Substitutions in a minibinder against Fimbria A protein

The target was Fimbria A protein, with this sequence: MKISKIASAVVLTMGVASFAAQADQGSGKVTFWGSIIDAPCSIKNGYGDQRIELGQISNTLLDNGGISTPRPFNIELENCSFEKDASGNPLYNTVTVTFAGGNVPNDMSMLAITGQAAGAGVRIQDTSGQPVTLLVPTSGRILGIGDNSLKFAAYLEKIASVTNVTPGDFEAVTNFTLAYQ

The starting binder had this sequence: GFPPFKKRQILETLEMLFIALDYLENHVEEQVASFEEYKKAIKALLKDVRELLKEAKEKGDPDYEELLKKFKEVEKFFEKLKKLFKKKEKKLEQ

A model of the two together, with the target as the first chain:
């Protein structure tokens, strides 16, 4: 009994050192997660929550009526498939995008910014170069089977009523919703 | 039956509208001039949701009453905001 207790303590001490070395050598958790949805398309991983760097933009450029370089962002749709009607035409294969967020006063096509910068806002344009209006669905895009890319670009512009922008860091947030028709 | 993705489309649109209405409620003074454009956009989205709800009812979706309740809450909030902005517009005209 006493020898077994001492031997167990020694084994546990050596085992603890080995386990401690194992723990010190690293262990971790990998979590796999997602959702199963019923929709014509899936939004590709990472394209439902994006951060787009507009870069450093000269206040002089903005003050003189210029815009920042438009930066592309896409909503990537994957594995699109569509039911067919009695005539063989695809159903629900047209998508619109609606953007939402806080707007610059008197301009529902310009997202308000937050941060130290002021006097400017963010515009979103579609592939035709037309500005998106918040809460107004985009023109319908006909989708193909498989992967589809909804292409947009964003840029910074001075608010019309402002003479000079205030330099500093900024962020603008928009949420989007897809509607299939 | 009523496709589950259309049910999600109703819910996501109503959530977006609720957030927009909440934003407007907290920014009445600065958004007075924009409110007519907001009103047009919100009415159009509510019309779209109403059409989806009509389809859900016709197809007997078991969640129809819950969806309708959420829709009515957003409509009530919108009516509240219309009154709030009308009152603020009169104040600014003075």
């Amino acid at each position: 009994m006493k020898i077994s207790k001492i031997a167990s303590a020694v084994v546990l001490t050596m085992g603890v050192a080995s386990f401690a070395a194992q723990a010190d050598q690293g262990s971790g958790k990998v979590t796999f997660w997602g959702s199963i949805i019923d929709a014509p398309c899936s939004i590709k991983n990472g394209y439902g929550d994006q951060r787009i760097e507009l870069g450093q933009i000269s206040n002089t450029l903005l003050d003189n009526g210029g815009i920042s370089t438009p930066r592309p962002f896409n909503i990537e749709l994957e594995n699109c498939s569509f039911e067919k009607d009695a005539s063989g035409n695809p159903l629900y294969n047209t998508v619109t995008v609606t953007f939402a967020g806080g707007n610059v006063p008197n301009d529902m096509s310009m997202l308000a910014i937050t941060g130290q910068a002021a006097g400017a806002g963010v515009r979103i344009q579609d592939t035709s170069g037309q500005p998106v209006t918040l809460l107004v669905p985009t023109s319908g895009r006909i989708l193909g089977i498989g992967d589809n890319s909804l292409k947009f670009a964003a840029y910074l512009e001075k608010i019309a009523s402002v003479t000079n922008v205030t330099p500093g860091d900024f962020e603008a947030v928009t949420n989007f919703t897809l509607a299939y028709q | 039956g009523f496709p589950p993705f259309k049910k999600r489309q109703i819910l996501e649109t109503l959530e977006m509208l609720f957030i927009a209405l909440d934003y407007l409620e907290n920014h009445v003074e600065e958004q007075v001039a924009s409110f007519e454009e907001y009103k047009k956009a919100i009415k159009a989205l509510l019309k779209d949701v109403r059409e989806l709800l009509k389809e859900a009812k016709e197809k007997g979706d078991p969640d129809y009453e819950e969806l309708l309740k959420k829709f009515k809450e957003v409509e009530k909030f919108f009516e509240k905001l219309k009154k709030l902005f009308k009152k603020k517009e009169k104040k600014l005209e003075q």

All structures and outcomes below are computed predictions, and none was tested experimentally.

Trial 1. After F5R and Q9I, the predicted interface was far less stable than that of the starting design. Both positions lay in the binder's first helix, where F5 had nestled against target A39, P40, Y92 and Y180, and Q9 had hydrogen-bonded to the backbone of target Y180. The variant could not be placed reliably. Charged arginine may have suited the largely nonpolar patch poorly, and isoleucine has no side-chain group for hydrogen bonding.

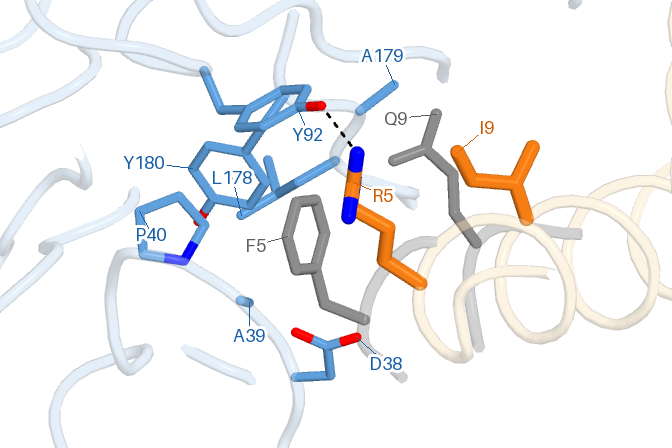
F5R and Q9I near target D38, P40, Y92 and Y180, with old side chains gray, new ones orange and target residues blue. Here and below, any dashes link polar atoms that lie close in one sampled model; the text follows the consensus of the predictions, so the two can differ.

Trial 2. With E12T and Q31H, the binder was predicted to bind less readily. Binder position 12 only grazed target T177, before and after. Q31, farther along the helix, had hydrogen-bonded to the side chain and backbone of target N103, whereas histidine merely rested against N103 and P105. Binder S34 also lost its bond to the backbone of target N106. The rigid ring may have fitted this polar loop less well than a flexible amide.

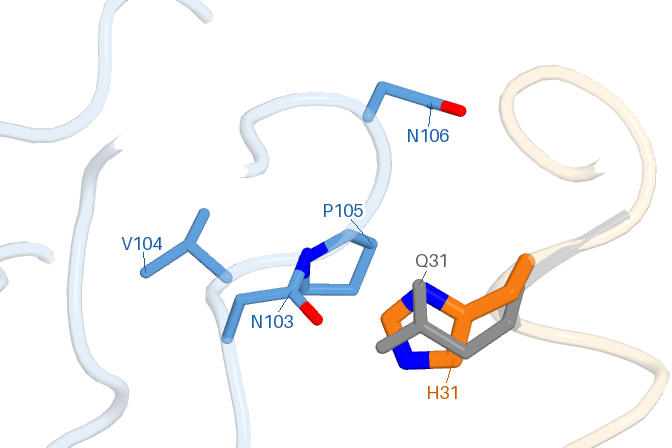
Q31H beside target N103, P105 and N106.

Trial 3. When introduced together, F5L and Y23S greatly impaired predicted binding. No dependable arrangement of the complex emerged. Leucine kept binder position 5 hydrophobic but lacked the flat ring that had met target P40, Y92 and Y180, while serine was probably too short to replace Y23 against target G102. Either loss could have been responsible.

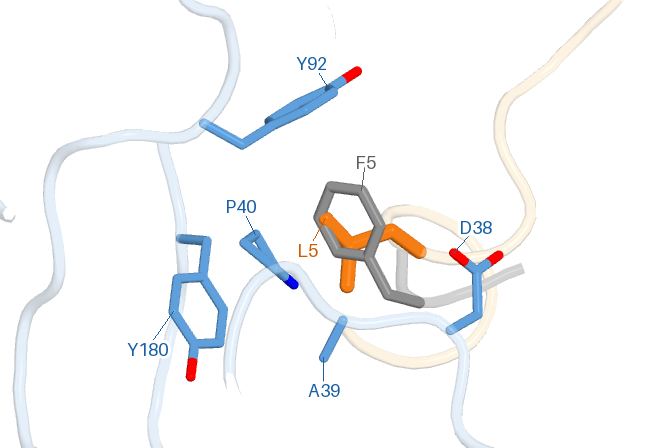
F5L beside target P40, Y92 and Y180.

Trial 4. The modelled grip of the F5V, Y23S and E37F variant loosened sharply. Its position on the target was uncertain. The same two aromatic rings were gone, and valine offered even less surface than leucine. A new ring at binder position 37, where glutamate had lain against target M108, did not rescue the combination.

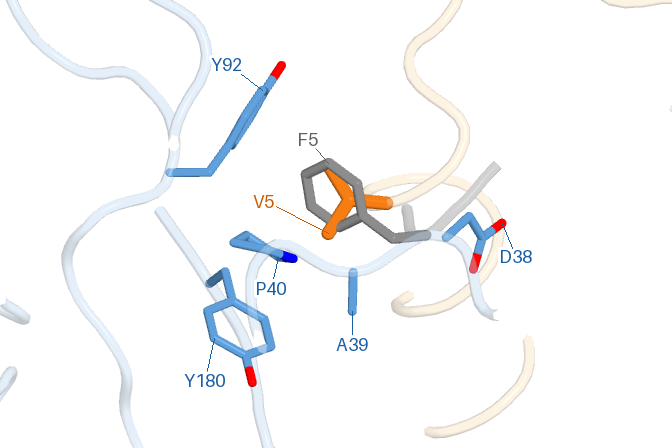
F5V beside target P40, Y92 and Y180.

Trial 5. Once P4N and S34V were introduced, predicted binding improved. Binder P4 had leaned on target D38, and N4 hydrogen-bonded to it through the backbone, plausibly because asparagine has the backbone NH that proline lacks. Neighboring F5 also gained packing against D38. V34 traded serine's bond to the backbone of target N106 for packing on that residue. Both substitutions were carried forward in the best design so far.

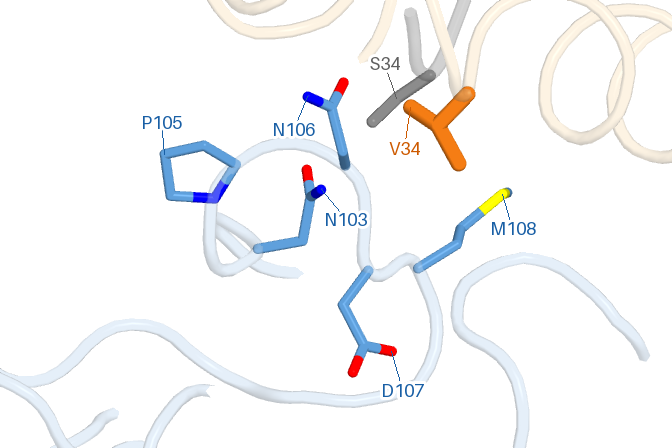
S34V beside target P105, N106 and M108.

Trial 6. Bearing E12V, Q31L and L45V, the binder was expected to bind far less strongly than the best design so far. The model found no trustworthy placement for it. Leucine could not supply the side-chain hydrogen bonds from binder Q31 to target N103 and N106, and valine shortened L45, which had reached target L135 and P137. Both losses seemed likelier causes than the change at position 12, which had hardly met the target.

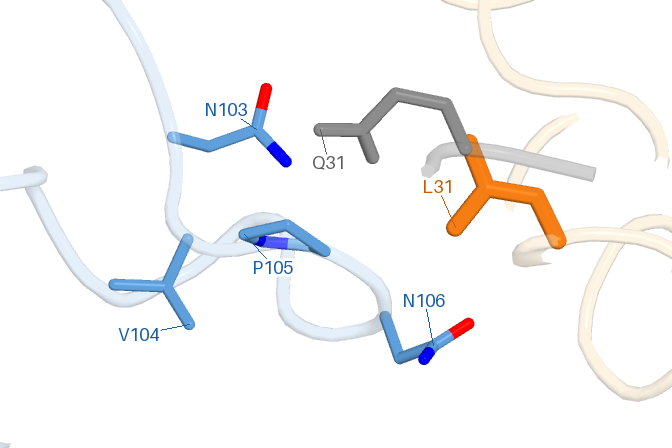
Q31L beside target N103 and N106.

Trial 7. The computed interface after F5Q and K59F was much less stable. Binder Q5 touched target D38 but gave up A39, P40, Y92 and Y180, and Q9 lost its bond to the Y180 backbone. F59 lacked even lysine's faint contact with target Y92. New contacts from binder N4 to D38 did not compensate, suggesting that the ring at position 5 had helped seat this end of the helix.

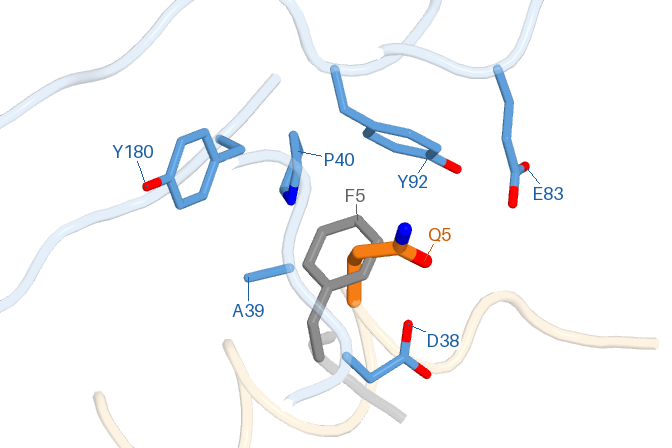
F5Q near target D38, P40, Y92 and Y180.

Trial 8. With Q9A and K59R, the binder was predicted to bind much less readily. Binder Q9 had lain against target A179 and bonded to the Y180 backbone, but alanine kept no lasting contact with that strand. R59 made none with the target either. Because K59 had only brushed target Y92, shortening position 9 was the more plausible cause.

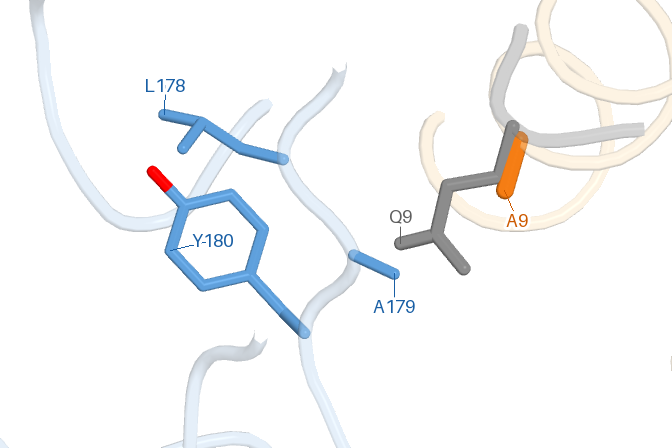
Q9A beside target A179 and Y180.

Trial 9. Together, E37F and K59P impaired predicted binding. Binder F37 kept the contact with target M108 and added T133 and V136, and K6 gained a bond to the target Y180 backbone. However, binder A41 lost target L135, and P59 had no steady partner on the target. Proline may have disturbed the helix, since it interrupts backbone hydrogen bonding, so the larger ring could not be judged separately.

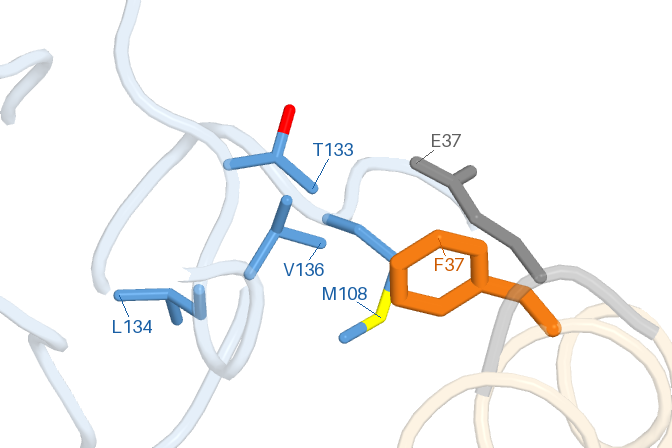
E37F beside target M108, T133 and V136.

Trial 10. The predicted grip of the Y23F and A41N variant neither tightened nor loosened appreciably. Binder F23 lost tyrosine's hydrogen bond to the backbone of target N103 but packed against both G102 and N103. Position 41 shifted its contact from target L135 to V136. The hydroxyl at position 23 thus appeared dispensable in this pairing. Neither substitution was kept.

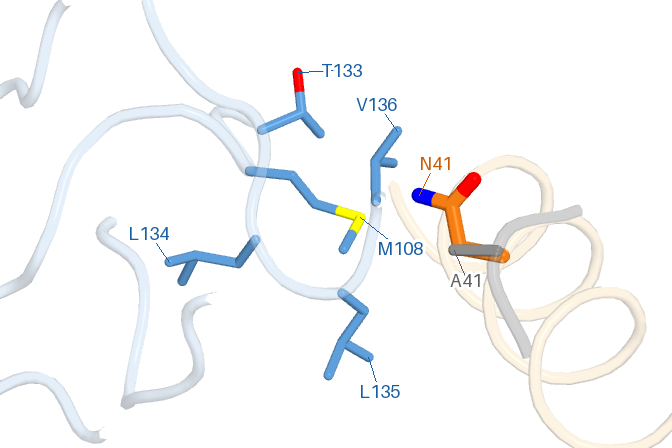
A41N beside target L135 and V136.

Trial 11. When Q9E and E37K were introduced, predicted binding weakened. Binder E9 still touched target A179 but lacked the bond to the Y180 backbone, and M16 lost contact with target T177. K37 lay against target M108 as glutamate had. The looser hold on the strand or the charge reversal at position 37 might have contributed.

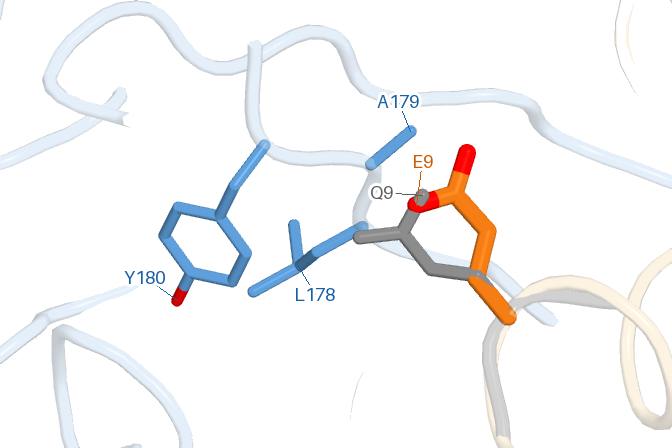
Q9E beside target A179 and Y180.

Trial 12. Bearing E12N and A33G, the binder was expected to bind more strongly. Binder N12, like glutamate, scarcely reached target T177. G33 kept the backbone hydrogen bond to target N106 but lost alanine's packing there. These contacts did not explain the gain. Both substitutions joined the best design so far.

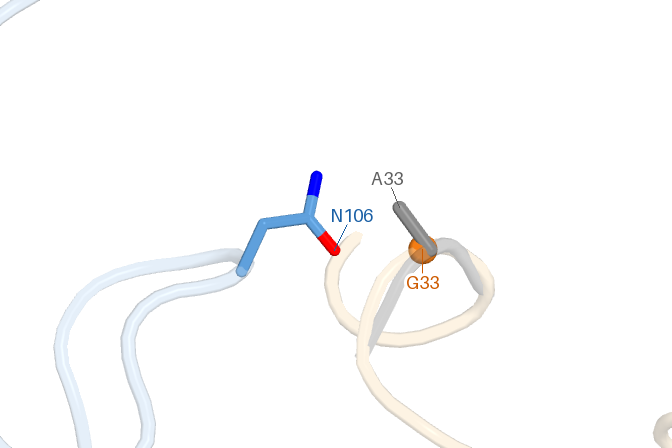
A33G beside target N106.

Trial 13. The modelled interface after N4E and Y38K was less stable. Binder E4 kept the backbone bond to target D38 and added packing, though this brought like charges together. K38 preserved tyrosine's bond to target N103 and its contacts with M108 and L135, but no longer packed against N103, and binder G33 lost its bond to target N106. A slender, charged chain may have filled this partly hydrophobic site less well than a ring.

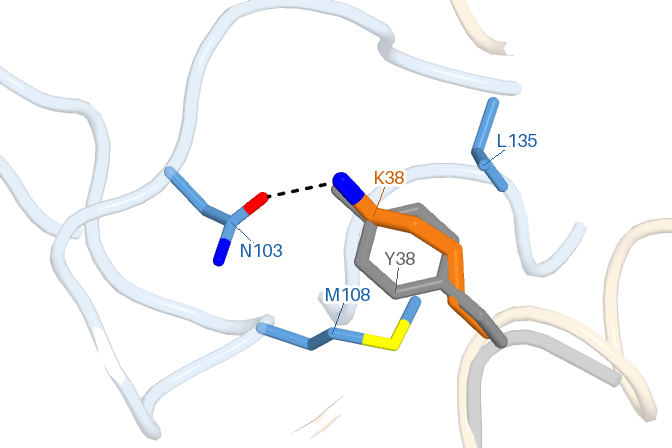
Y38K beside target N103, M108 and L135.

Trial 14. With F2L, Q9E and A44K, the binder was predicted to bind more readily. Neither position 2, in a binder loop, nor position 44, in the helix, touched the target steadily before or after. Unlike in trial 11, E9 retained the bond to the target Y180 backbone as well as the contact with A179. Binder K6 also bonded to that backbone, and N12 settled against target T177. A firmer hold on this strand may explain the gain, with glutamate's effect depending on the surrounding sequence. All three substitutions were kept.

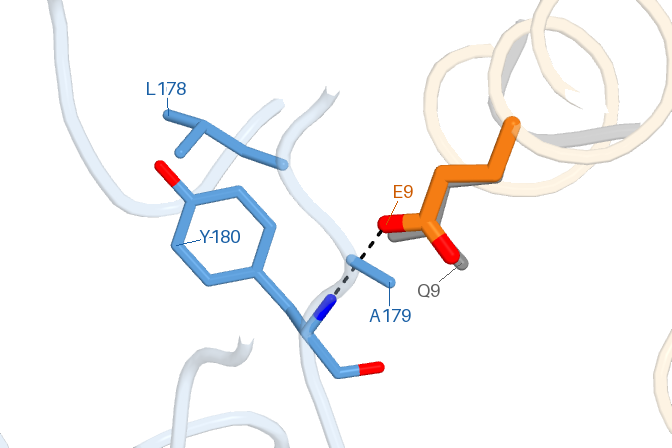
Q9E beside target L178, A179 and Y180.

Trial 15. In combination, E9D, E30K and L45Y severely impaired predicted binding. The complex could not be modelled with confidence. Aspartate may have been too short to reach the target Y180 backbone, lysine reversed the charge beside target P105, and tyrosine may have crowded target L135 and P137, where leucine had fitted. Their separate effects remained unknown.

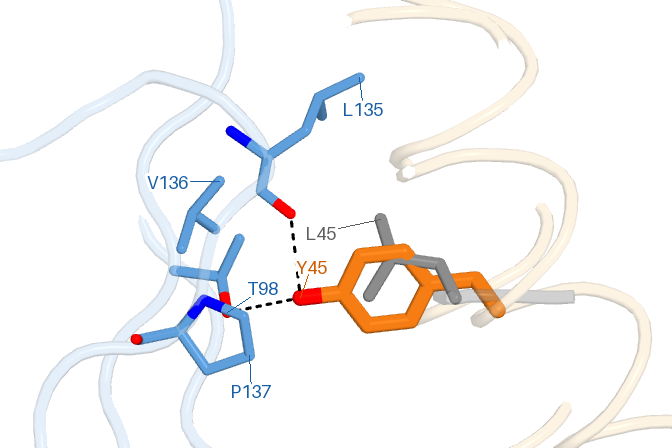
L45Y beside target L135, V136 and P137.

The best design overall came from trial 14. It carried F2L, P4N, Q9E, E12N, A33G, S34V and A44K, and was predicted to bind far better than the starting design, with a confidently modelled interface.

Its sequence was: GLPNFKKREILNTLEMLFIALDYLENHVEEQVGVFEEYKKAIKKLLKDVRELLKEAKEKGDPDYEELLKKFKEVEKFFEKLKKLFKKKEKKLEQ

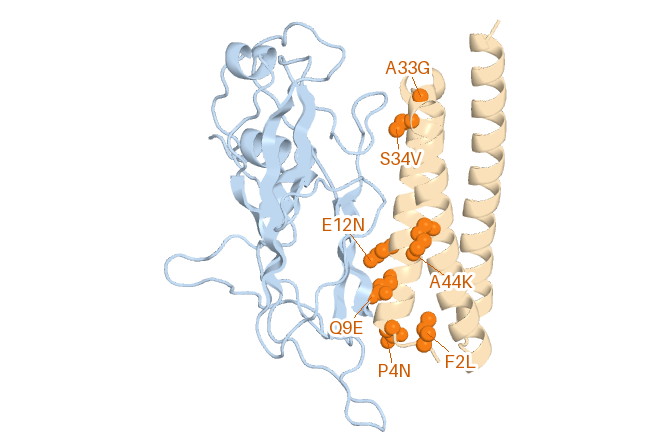
The whole final complex, with the target pale blue, the binder pale orange and the side chains that differ from the start as orange spheres.

The predictions favored a long binder helix that combined nonpolar packing with hydrogen bonds to the target's backbone, although every trial changed several residues and the individual preferences remain inferences. At one end, they favored a backbone able to bond to target D38 at position 4, phenylalanine at 5 against target P40, Y92 and Y180, and glutamine or, in the right setting, glutamate at 9 to reach the Y180 backbone. Binder M16, A20, A41 and L45 supplied nonpolar contacts around target L135, though 41 also tolerated asparagine alongside Y23F.

Along the target loop from G102 to M108, the predictions favored an aromatic ring at binder position 23, glutamine at 31 for hydrogen bonding, and tyrosine at 38, with G33 and V34 lying against target N106. The changes to avoid, judging from the combinations that fared worse, were removing the rings at 5, 23 or 38, shortening position 9 or making it nonpolar, replacing the amide at 31, and exchanging L45 for a smaller or bulkier side chain.